The target was the probable chorismate pyruvate-lyase from Burkholderia.

Target sequence: MHWVDSIDIDVLPVEACWLQAGGSLTRRLQALGEYSLSVVSEHRAFPHADEMAGLEGFGAQDCWIREVVMSLDGVPCVCARTLVPTSGIDSDWQDVRKLGNVPLGHLLYHPSITRTCFEYSVVEGRSPLADLSLRFGRISGRRLARRSRFFKSEIPIQVSECFLPDFWSFAAPQVLEAECAG

Starting minibinder: NLIVEPAEQFLADLEAAAAENKDDPREIAKEEYRKYMKEFRKKARNSGDPGDLQRLARILTQIIIDFLFDA

Backbone model:
């Protein structure tokens, strides 16, 4: 996957609004329908090449990997892939292993935790996030992704999120919100 | 026409809900939209015919805009 610092791709205003919005994705999703989260997998693996660069020197080690799908009204809307370097899962980020079906945001949205700016991608080619995203929802339709890193101290946790094609039928009325209007 | 009949019924239902308006018209419209799309998704799953959800979503959203901002 190819990650860029700004949305130079041709996206609709509502798409840009959701891709760029900080804060709790879970809370924003809950406003659109009956939210549920399913854990797809949790395992250790070496990060993929496109994932290593974002881990700022911690990418040359195994990571604890958590993959989830978030649904609205039973419809898959967002899938996410979280990477925690082994040195982090054994220290600052050890509680990630204990989340179960609890959204990751419960650990991340805290005053002492900082977040990087987003990077964006249109999902294409072979990558773990692309493979995850193709397991849910309809095959046709554009898959828009974002990623960022969170820091409690020096070791990052990388969160990558892909908005699935069916999500946009839930978000369409958001054009009524001033900040999402085109 | 797969889209015209649902769109006409949505406008009628939106007008009826707003006639009983005790709340913000924008919130009423968003709630009606959610109900309609939920039923349409359910119908599409049960019949095995998914329809054009994106097209319907755009049409219903435009109906809401016209309803709220009609001069």
């Amino acid at each position: 996957m190819h990650w860029v610092d700004s949305i130079d791709i041709d996206v609709l205003p509502v798409e840009a609004c959701w891709l760029q919005a900080g804060g709790s994705l879970t809370r924003r999703l809950q406003a659109l329908g009956e939210y549920s989260l399913s854990v797809v997998s949790e395992h250790r693996a070496f990060p993929h090449a496109d994932e290593m660069a974002g881990l700022e020197g911690f990418g040359a080690q195994d990571c604890w990997i958590r993959e989830v799908v978030m649904s609205l009204d039973g419809v898959p809307c967002v899938c996410a892939r979280t990477l925690v370097p082994t040195s982090g899962i054994d220290s600052d980020w050890q509680d990630v292993r204990k989340l179960g079906n609890v959204p990751l945001g419960h650990l991340l949205y805290h005053p002492s935790i900082t977040r990087t700016c987003f990077e964006y991608s249109v999902v294409e080619g072979r990558s773990p996030l692309a493979d995850l995203s193709l397991r849910f929802g309809r095959i046709s339709g554009r898959r828009l992704a974002r990623r960022s890193r969170f820091f409690k101290s020096e070791i990052p946790i990388q969160v990558s999120e892909c908005f699935l094609p069916d999500f946009w039928s839930f978000a369409a009325p958001q054009v009524l919100e001033a900040e999402c209007a085109g | 026409n797969l889209i015209v009949e649902p769109a006409e019924q949505f406008l009628a239902d939106l007008e009826a809900a707003a006639a009983e308006n005790k709340d913000d018209p924008r919130e009423i419209a968003k709630e009606e939209y959610r109900k309609y799309m939920k039923e349409f998704r359910k119908k599409a799953r049960n019949s095995g015919d998914p329809g054009d959800l994106q097209r319907l979503a755009r049409i219903l959203t435009q109906i809401i805009i016209d309803f709220l901002f009609d001069a």

All structures and binding outcomes described here were predicted by computation, and none was measured.

## Trial 1

R41→V + T61→V was predicted to destabilize the complex severely. In the starting binder, R41 on helix 2 hydrogen-bonded to target S169 and lay against target F170, while T61 on helix 3 touched target A172. The variant could not be placed reliably on the target. Valine lacks arginine's reach and hydrogen-bond donors, a plausible cause, although the two mutations were not separated. The starting sequence remained the working design.

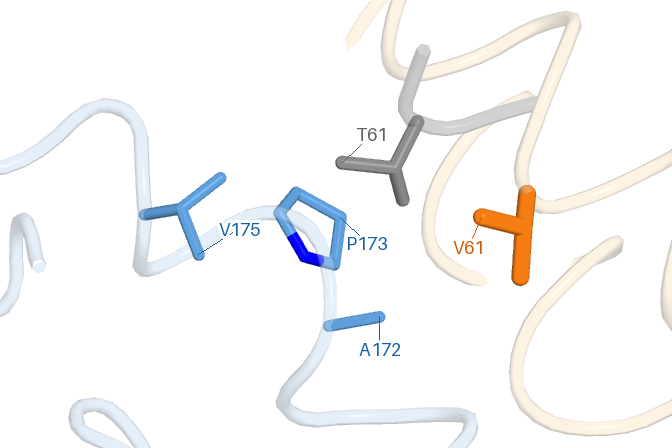
T61→V laid onto the earlier pose, with the old side chain gray, the new one orange, and target A172, P173 and V175 blue. Throughout, dashed lines are the polar contacts of just the one model drawn; the text goes by what most predictions agree on, which may be fewer bonds.

## Trial 2

With R55→T + T61→V, predicted binding improved, and the pair entered the working design. Binder position 55 had no lasting target contact in either form. V61 still met target A172, and binder K30 gained contact with target P173. Exchanging threonine's hydroxyl for a methyl probably suited the nonpolar alanine. Because V61 was acceptable here, R41→V became the likelier cause of the previous loss.

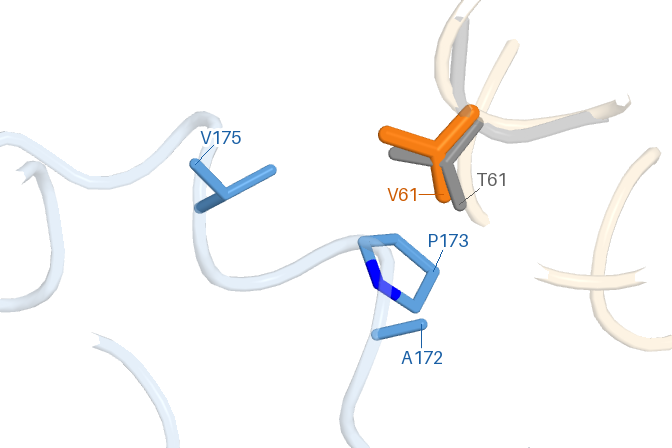
T61→V beside target A172, P173 and V175.

## Trial 3

R41→W + P50→E made the modelled interaction much weaker. Binder R41 had engaged target S169 and F170, and P50 on helix 3 had rested against target R138. No dependable binding geometry emerged for the variant. A rigid indole may have been a poor substitute for arginine's flexible stem and polar tip, though the proline replacement could also have contributed.

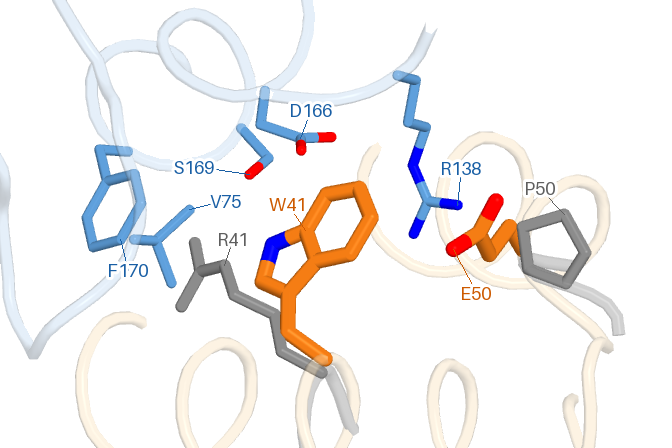
R41→W + P50→E laid onto the earlier pose, near target R138, S169 and F170.

## Trial 4

I3→V + F40→L + Q62→E left predicted binding essentially unchanged. These binder positions, on helices 1, 2 and 3 respectively, made no persistent contact with the target before or after mutation, which fitted the neutral result. The mutations were not carried forward.

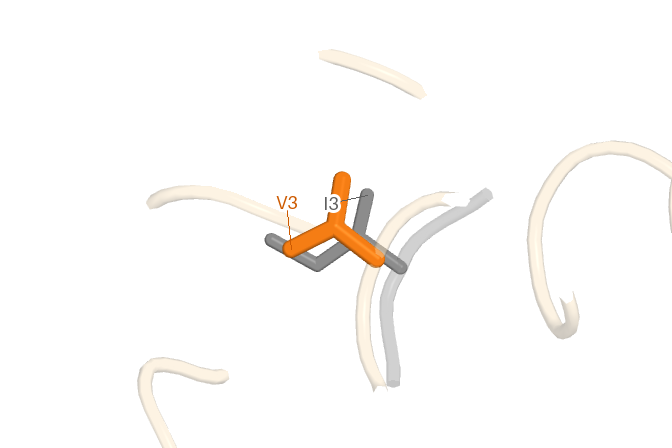
I3→V, with no target residue near enough to be drawn.

## Trial 5

E27→K + Q54→R greatly underperformed the working design in silico. Binder E27 on helix 2 had sat near the like-charged target E177, and Q54 on helix 3 had grazed target P165. Reversing the first charge might have relieved repulsion, yet the variant had no well-defined placement. One possible explanation was that the new arginine brought positive charge too near target R138.

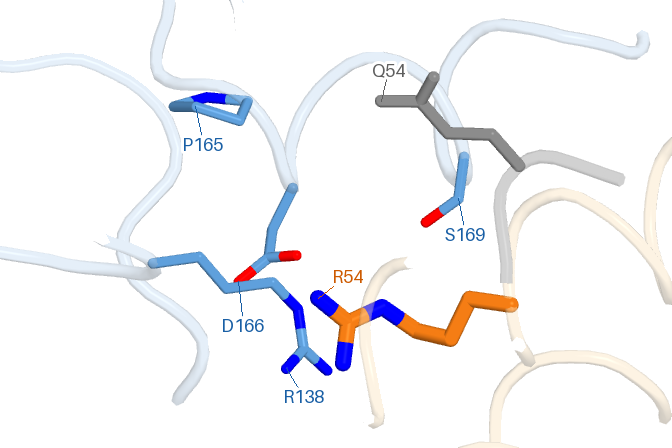
Q54→R laid onto the earlier pose, near target R138, P165, D166 and S169.

## Trial 6

Predicted binding was stronger with R26→L + L53→V, and both mutations were kept. Binder R26 on helix 2 had hydrogen-bonded to the backbone of target L176, whereas leucine packed against that residue. Binder I65 also took over from L68 in contacting it. On helix 3, L53 had brushed target R138 and S169, and valine brushed only S169. Nonpolar packing around target L176 seemed the likelier source of the gain, but neither mutation was tested alone.

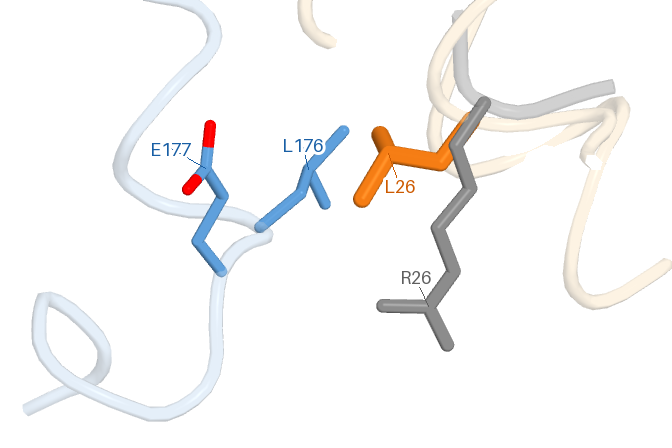
R26→L beside target L176 and E177.

## Trial 7

K38→Y + R41→K sharply reduced predicted binding. On binder helix 2, K38 had leaned on target D73 while R41 engaged target S169 and F170, and the variant gave no credible complex. Lysine preserved the charge at position 41, so arginine's length and guanidinium group may have mattered more than charge alone. Losing a positive side chain beside the acidic D73 was another possible cost.

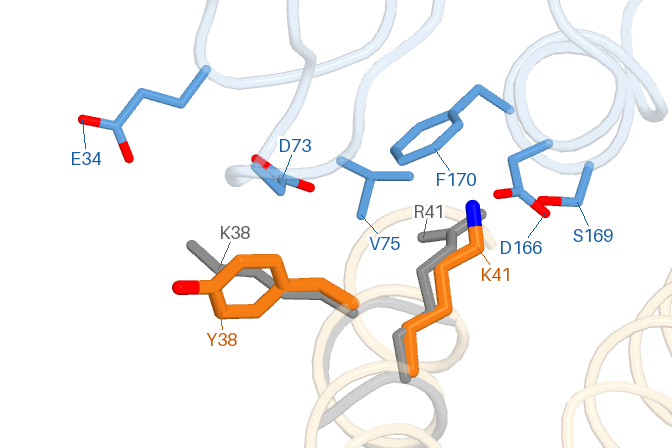
K38→Y + R41→K laid onto the earlier pose, near target D73, S169 and F170.

## Trial 8

The modelled interaction became far weaker after K30→Q + K38→M + I64→V. Binder K30 on helix 2 had lain against target P173 and formed a salt bridge with target E177. Binder K38 had met target D73, and I64 on helix 3 had met target L176. The variant's placement was uncertain. Neutralizing both lysines and shortening the isoleucine plausibly weakened charge pairing and nonpolar packing together.

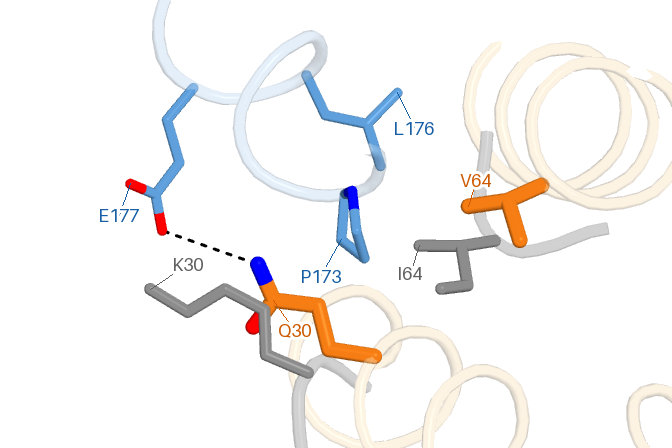
K30→Q + I64→V with target P173, L176 and E177.

## Trial 9

Y33→R + I65→L was predicted to destabilize the complex greatly. Binder Y33 on helix 2 had hydrogen-bonded to the backbone of target S169 and rested against S169 and P173, while I65 on helix 3 touched target L176. No reliable arrangement replaced these contacts. The tyrosine mutation was the stronger suspect, since a flat ring fits well against proline and holds its hydroxyl in a defined position.

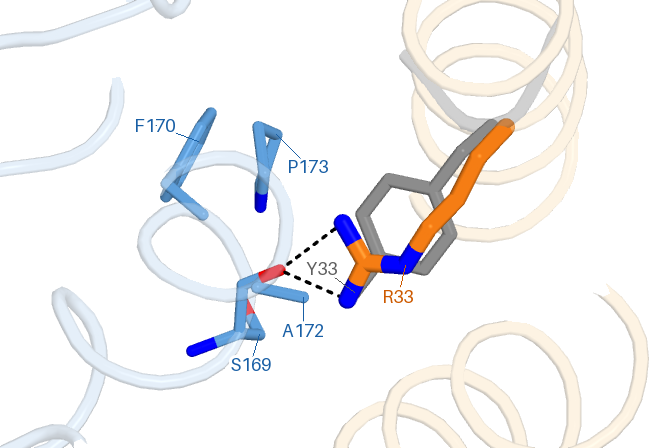
Y33→R with target S169, F170, A172 and P173.

## Trial 10

For K30→L + D52→N, predicted binding was much weaker. Binder L30 still reached target P173 and E177 but could not form the salt bridge. On helix 3, N52 lost the aspartate's glancing contact with target R138. Binder Y33 also stopped packing against target S169, and binder E27 no longer sat near E177. The result suggested that position 30 needed charge as well as a hydrocarbon stem.

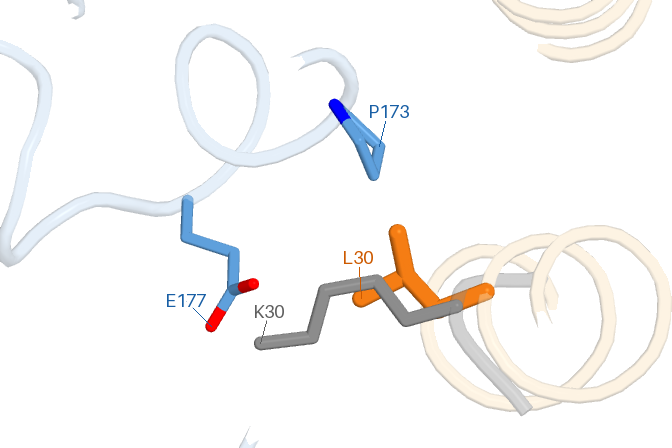
K30→L beside target P173 and E177.

## Trial 11

V61→A + L68→F underperformed in silico. On binder helix 3, alanine kept valine's contact with target A172 but lost P173, and position 68 had no stable contact either way. Elsewhere, binder L26, K30 and Y33 lost packing against target L176, P173 and S169 respectively. Binder R34 gained a hydrogen bond to the backbone of target A31 and contact with L32, and binder F69 reached target L176. These gains apparently did not repay the looser fit around P173.

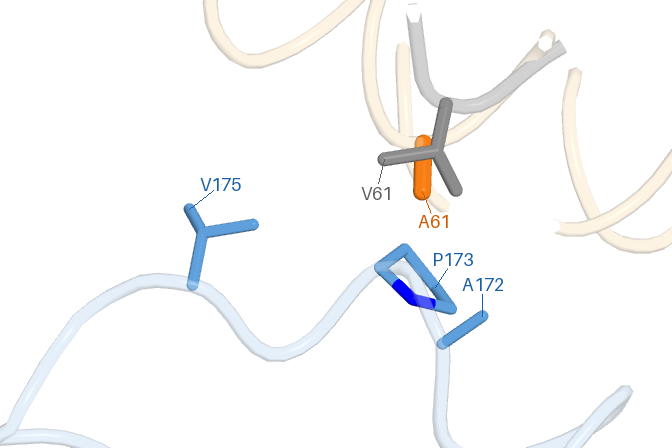
V61→A beside target A172, P173 and V175.

## Trial 12

Predicted binding was greatly reduced by L26→F + L68→G. Binder L26 had nestled against target L176, whereas L68 had no regular partner, and the variant could not be positioned with confidence. The aromatic ring may have fitted poorly beside L176, or glycine, which has a low helical propensity, may have loosened the end of helix 3.

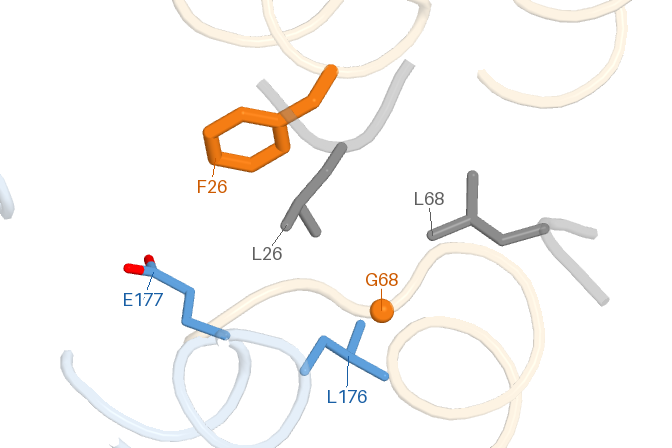
L26→F + L68→G laid onto the earlier pose, near target L176 and E177.

## Trial 13

Q54→K + I64→R + I65→H weakened the modelled interaction severely. Binder Q54 had contacted target R138, and both isoleucines had packed against target L176. No convincing bound arrangement remained. Lysine may have been repelled by R138, while replacing both isoleucines with polar side chains probably deprived L176 of nonpolar cover.

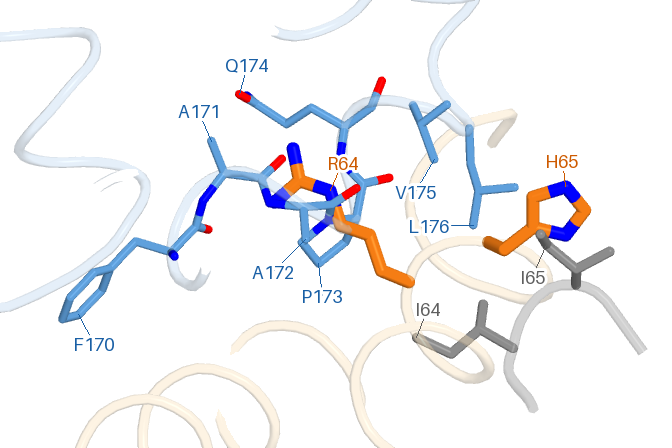
I64→R + I65→H laid onto the earlier pose, along target F170 to L176.

## Trial 14

L26→A + A57→N underperformed the working design by a wide margin in silico. Binder L26 had touched target L176, and A57 on helix 3 had sat against target S169. The variant had no trustworthy placement, but either size change could have been costly: alanine might have fallen short of L176, and asparagine might have crowded S169.

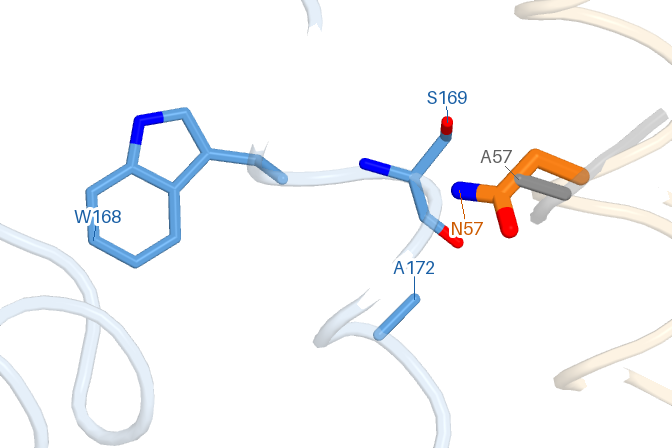
A57→N laid onto the earlier pose, near target W168, S169 and A172.

## Trial 15

E31→K + P50→E + I65→K was predicted to stabilize the complex, and all three mutations joined the working design. Binder position 31 on helix 2 remained without a steady partner, while E50 made a faint contact with the oppositely charged target R138. K65 preserved the packing against target L176, presumably through its methylene groups.

Binder R34 and V61 gained contacts with target L32 and L176 respectively, and binder E27 no longer lay close to target E177. No single mutation could be credited. The acceptance of E50 did, however, point to R41→W as the main liability in trial 3.

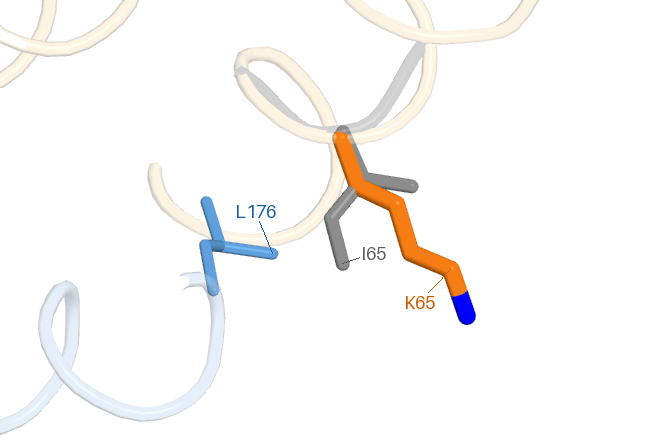
I65→K beside target L176.

## Trial 16

With K30→R + R34→M, predicted binding was weaker. Binder K30 had contacted target P173 and paired with E177, but arginine only skimmed E177 despite having the same charge. R34 on helix 2 had rested on target L32 and G33 and formed a salt bridge with D73. Methionine lost that bridge and merely grazed target L32, F170 and P173. Binder V61 also lost target P173 and L176, so weaker charge pairing and looser packing probably both contributed.

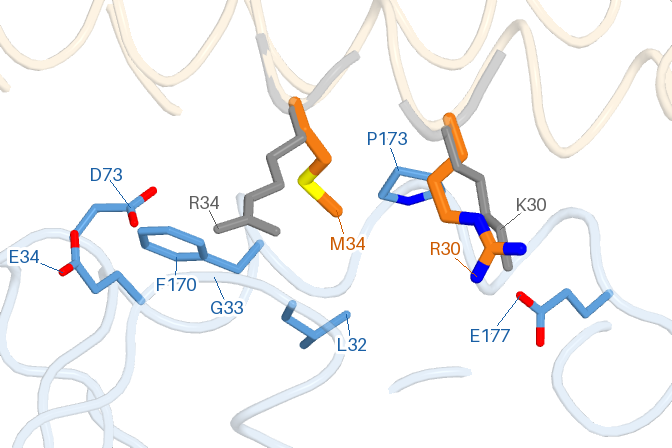
K30→R + R34→M with target L32, G33, D73, P173 and E177.

## Trial 17

K30→V + R45→L reduced predicted binding steeply. Binder V30 lost the salt bridge to target E177 and scarcely reached P173. Further along helix 2, L45 gave up arginine's marginal contact with target V75, and binder R34 lost contact with target G33. The loss again implicated K30, although every replacement there had come with other mutations.

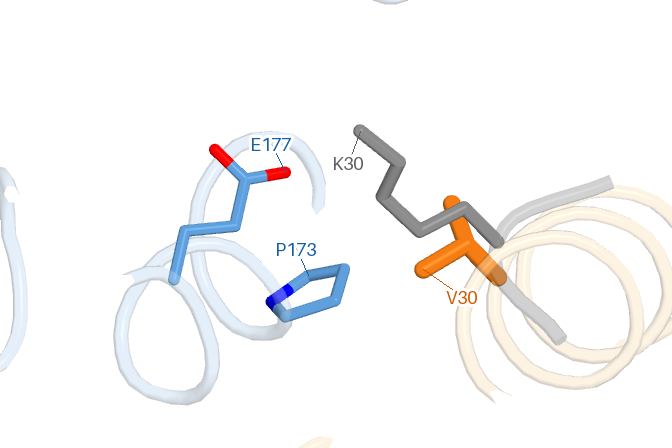
K30→V beside target P173 and E177.

## The final design

The design from trial 15 was the best overall, with a confidently modelled interface and far stronger predicted binding than the start. It carried R26→L + E31→K + P50→E + L53→V + R55→T + T61→V + I65→K.

Final sequence: NLIVEPAEQFLADLEAAAAENKDDPLEIAKKEYRKYMKEFRKKARNSGDEGDVQTLARILVQIIKDFLFDA

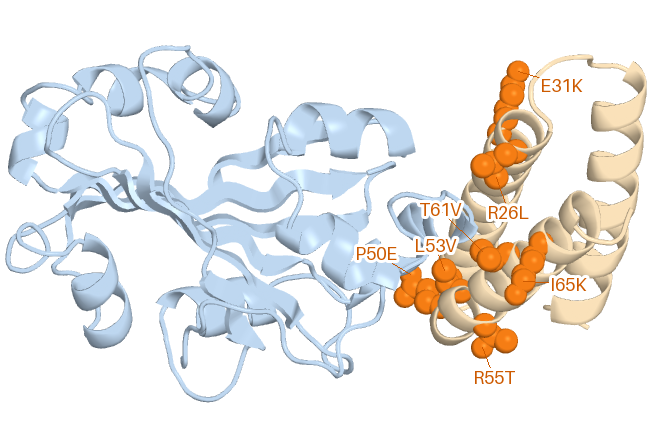
The final complex, with the target pale blue, the binder pale orange, and side chains that differ from the start as orange spheres.

## What the predictions favored

The predictions favored nonpolar packing along target A172, P173 and L176. The binder supplied it with medium-sized aliphatic side chains at L26, V61 and I64, while position 65 accepted a lysine that still packed. The small A57 fitted against target S169.

On binder helix 2, the favored side chains combined packing with a polar partner: K30 with target P173 and E177, Y33 with target P173 and the S169 backbone, R34 with target L32, G33 and D73, and R41 with target S169 and F170. Binder K38 added a positive side chain beside D73.

The changes to avoid, inferred from combined mutations, were removing the salt bridges, replacing Y33, shrinking the aliphatic contacts, enlarging A57 and putting a positive charge at binder position 54, near target R138. Even variants that exchanged lysine and arginine at binder positions 30 or 41 lost predicted binding, which suggested that side-chain length and shape mattered along with charge.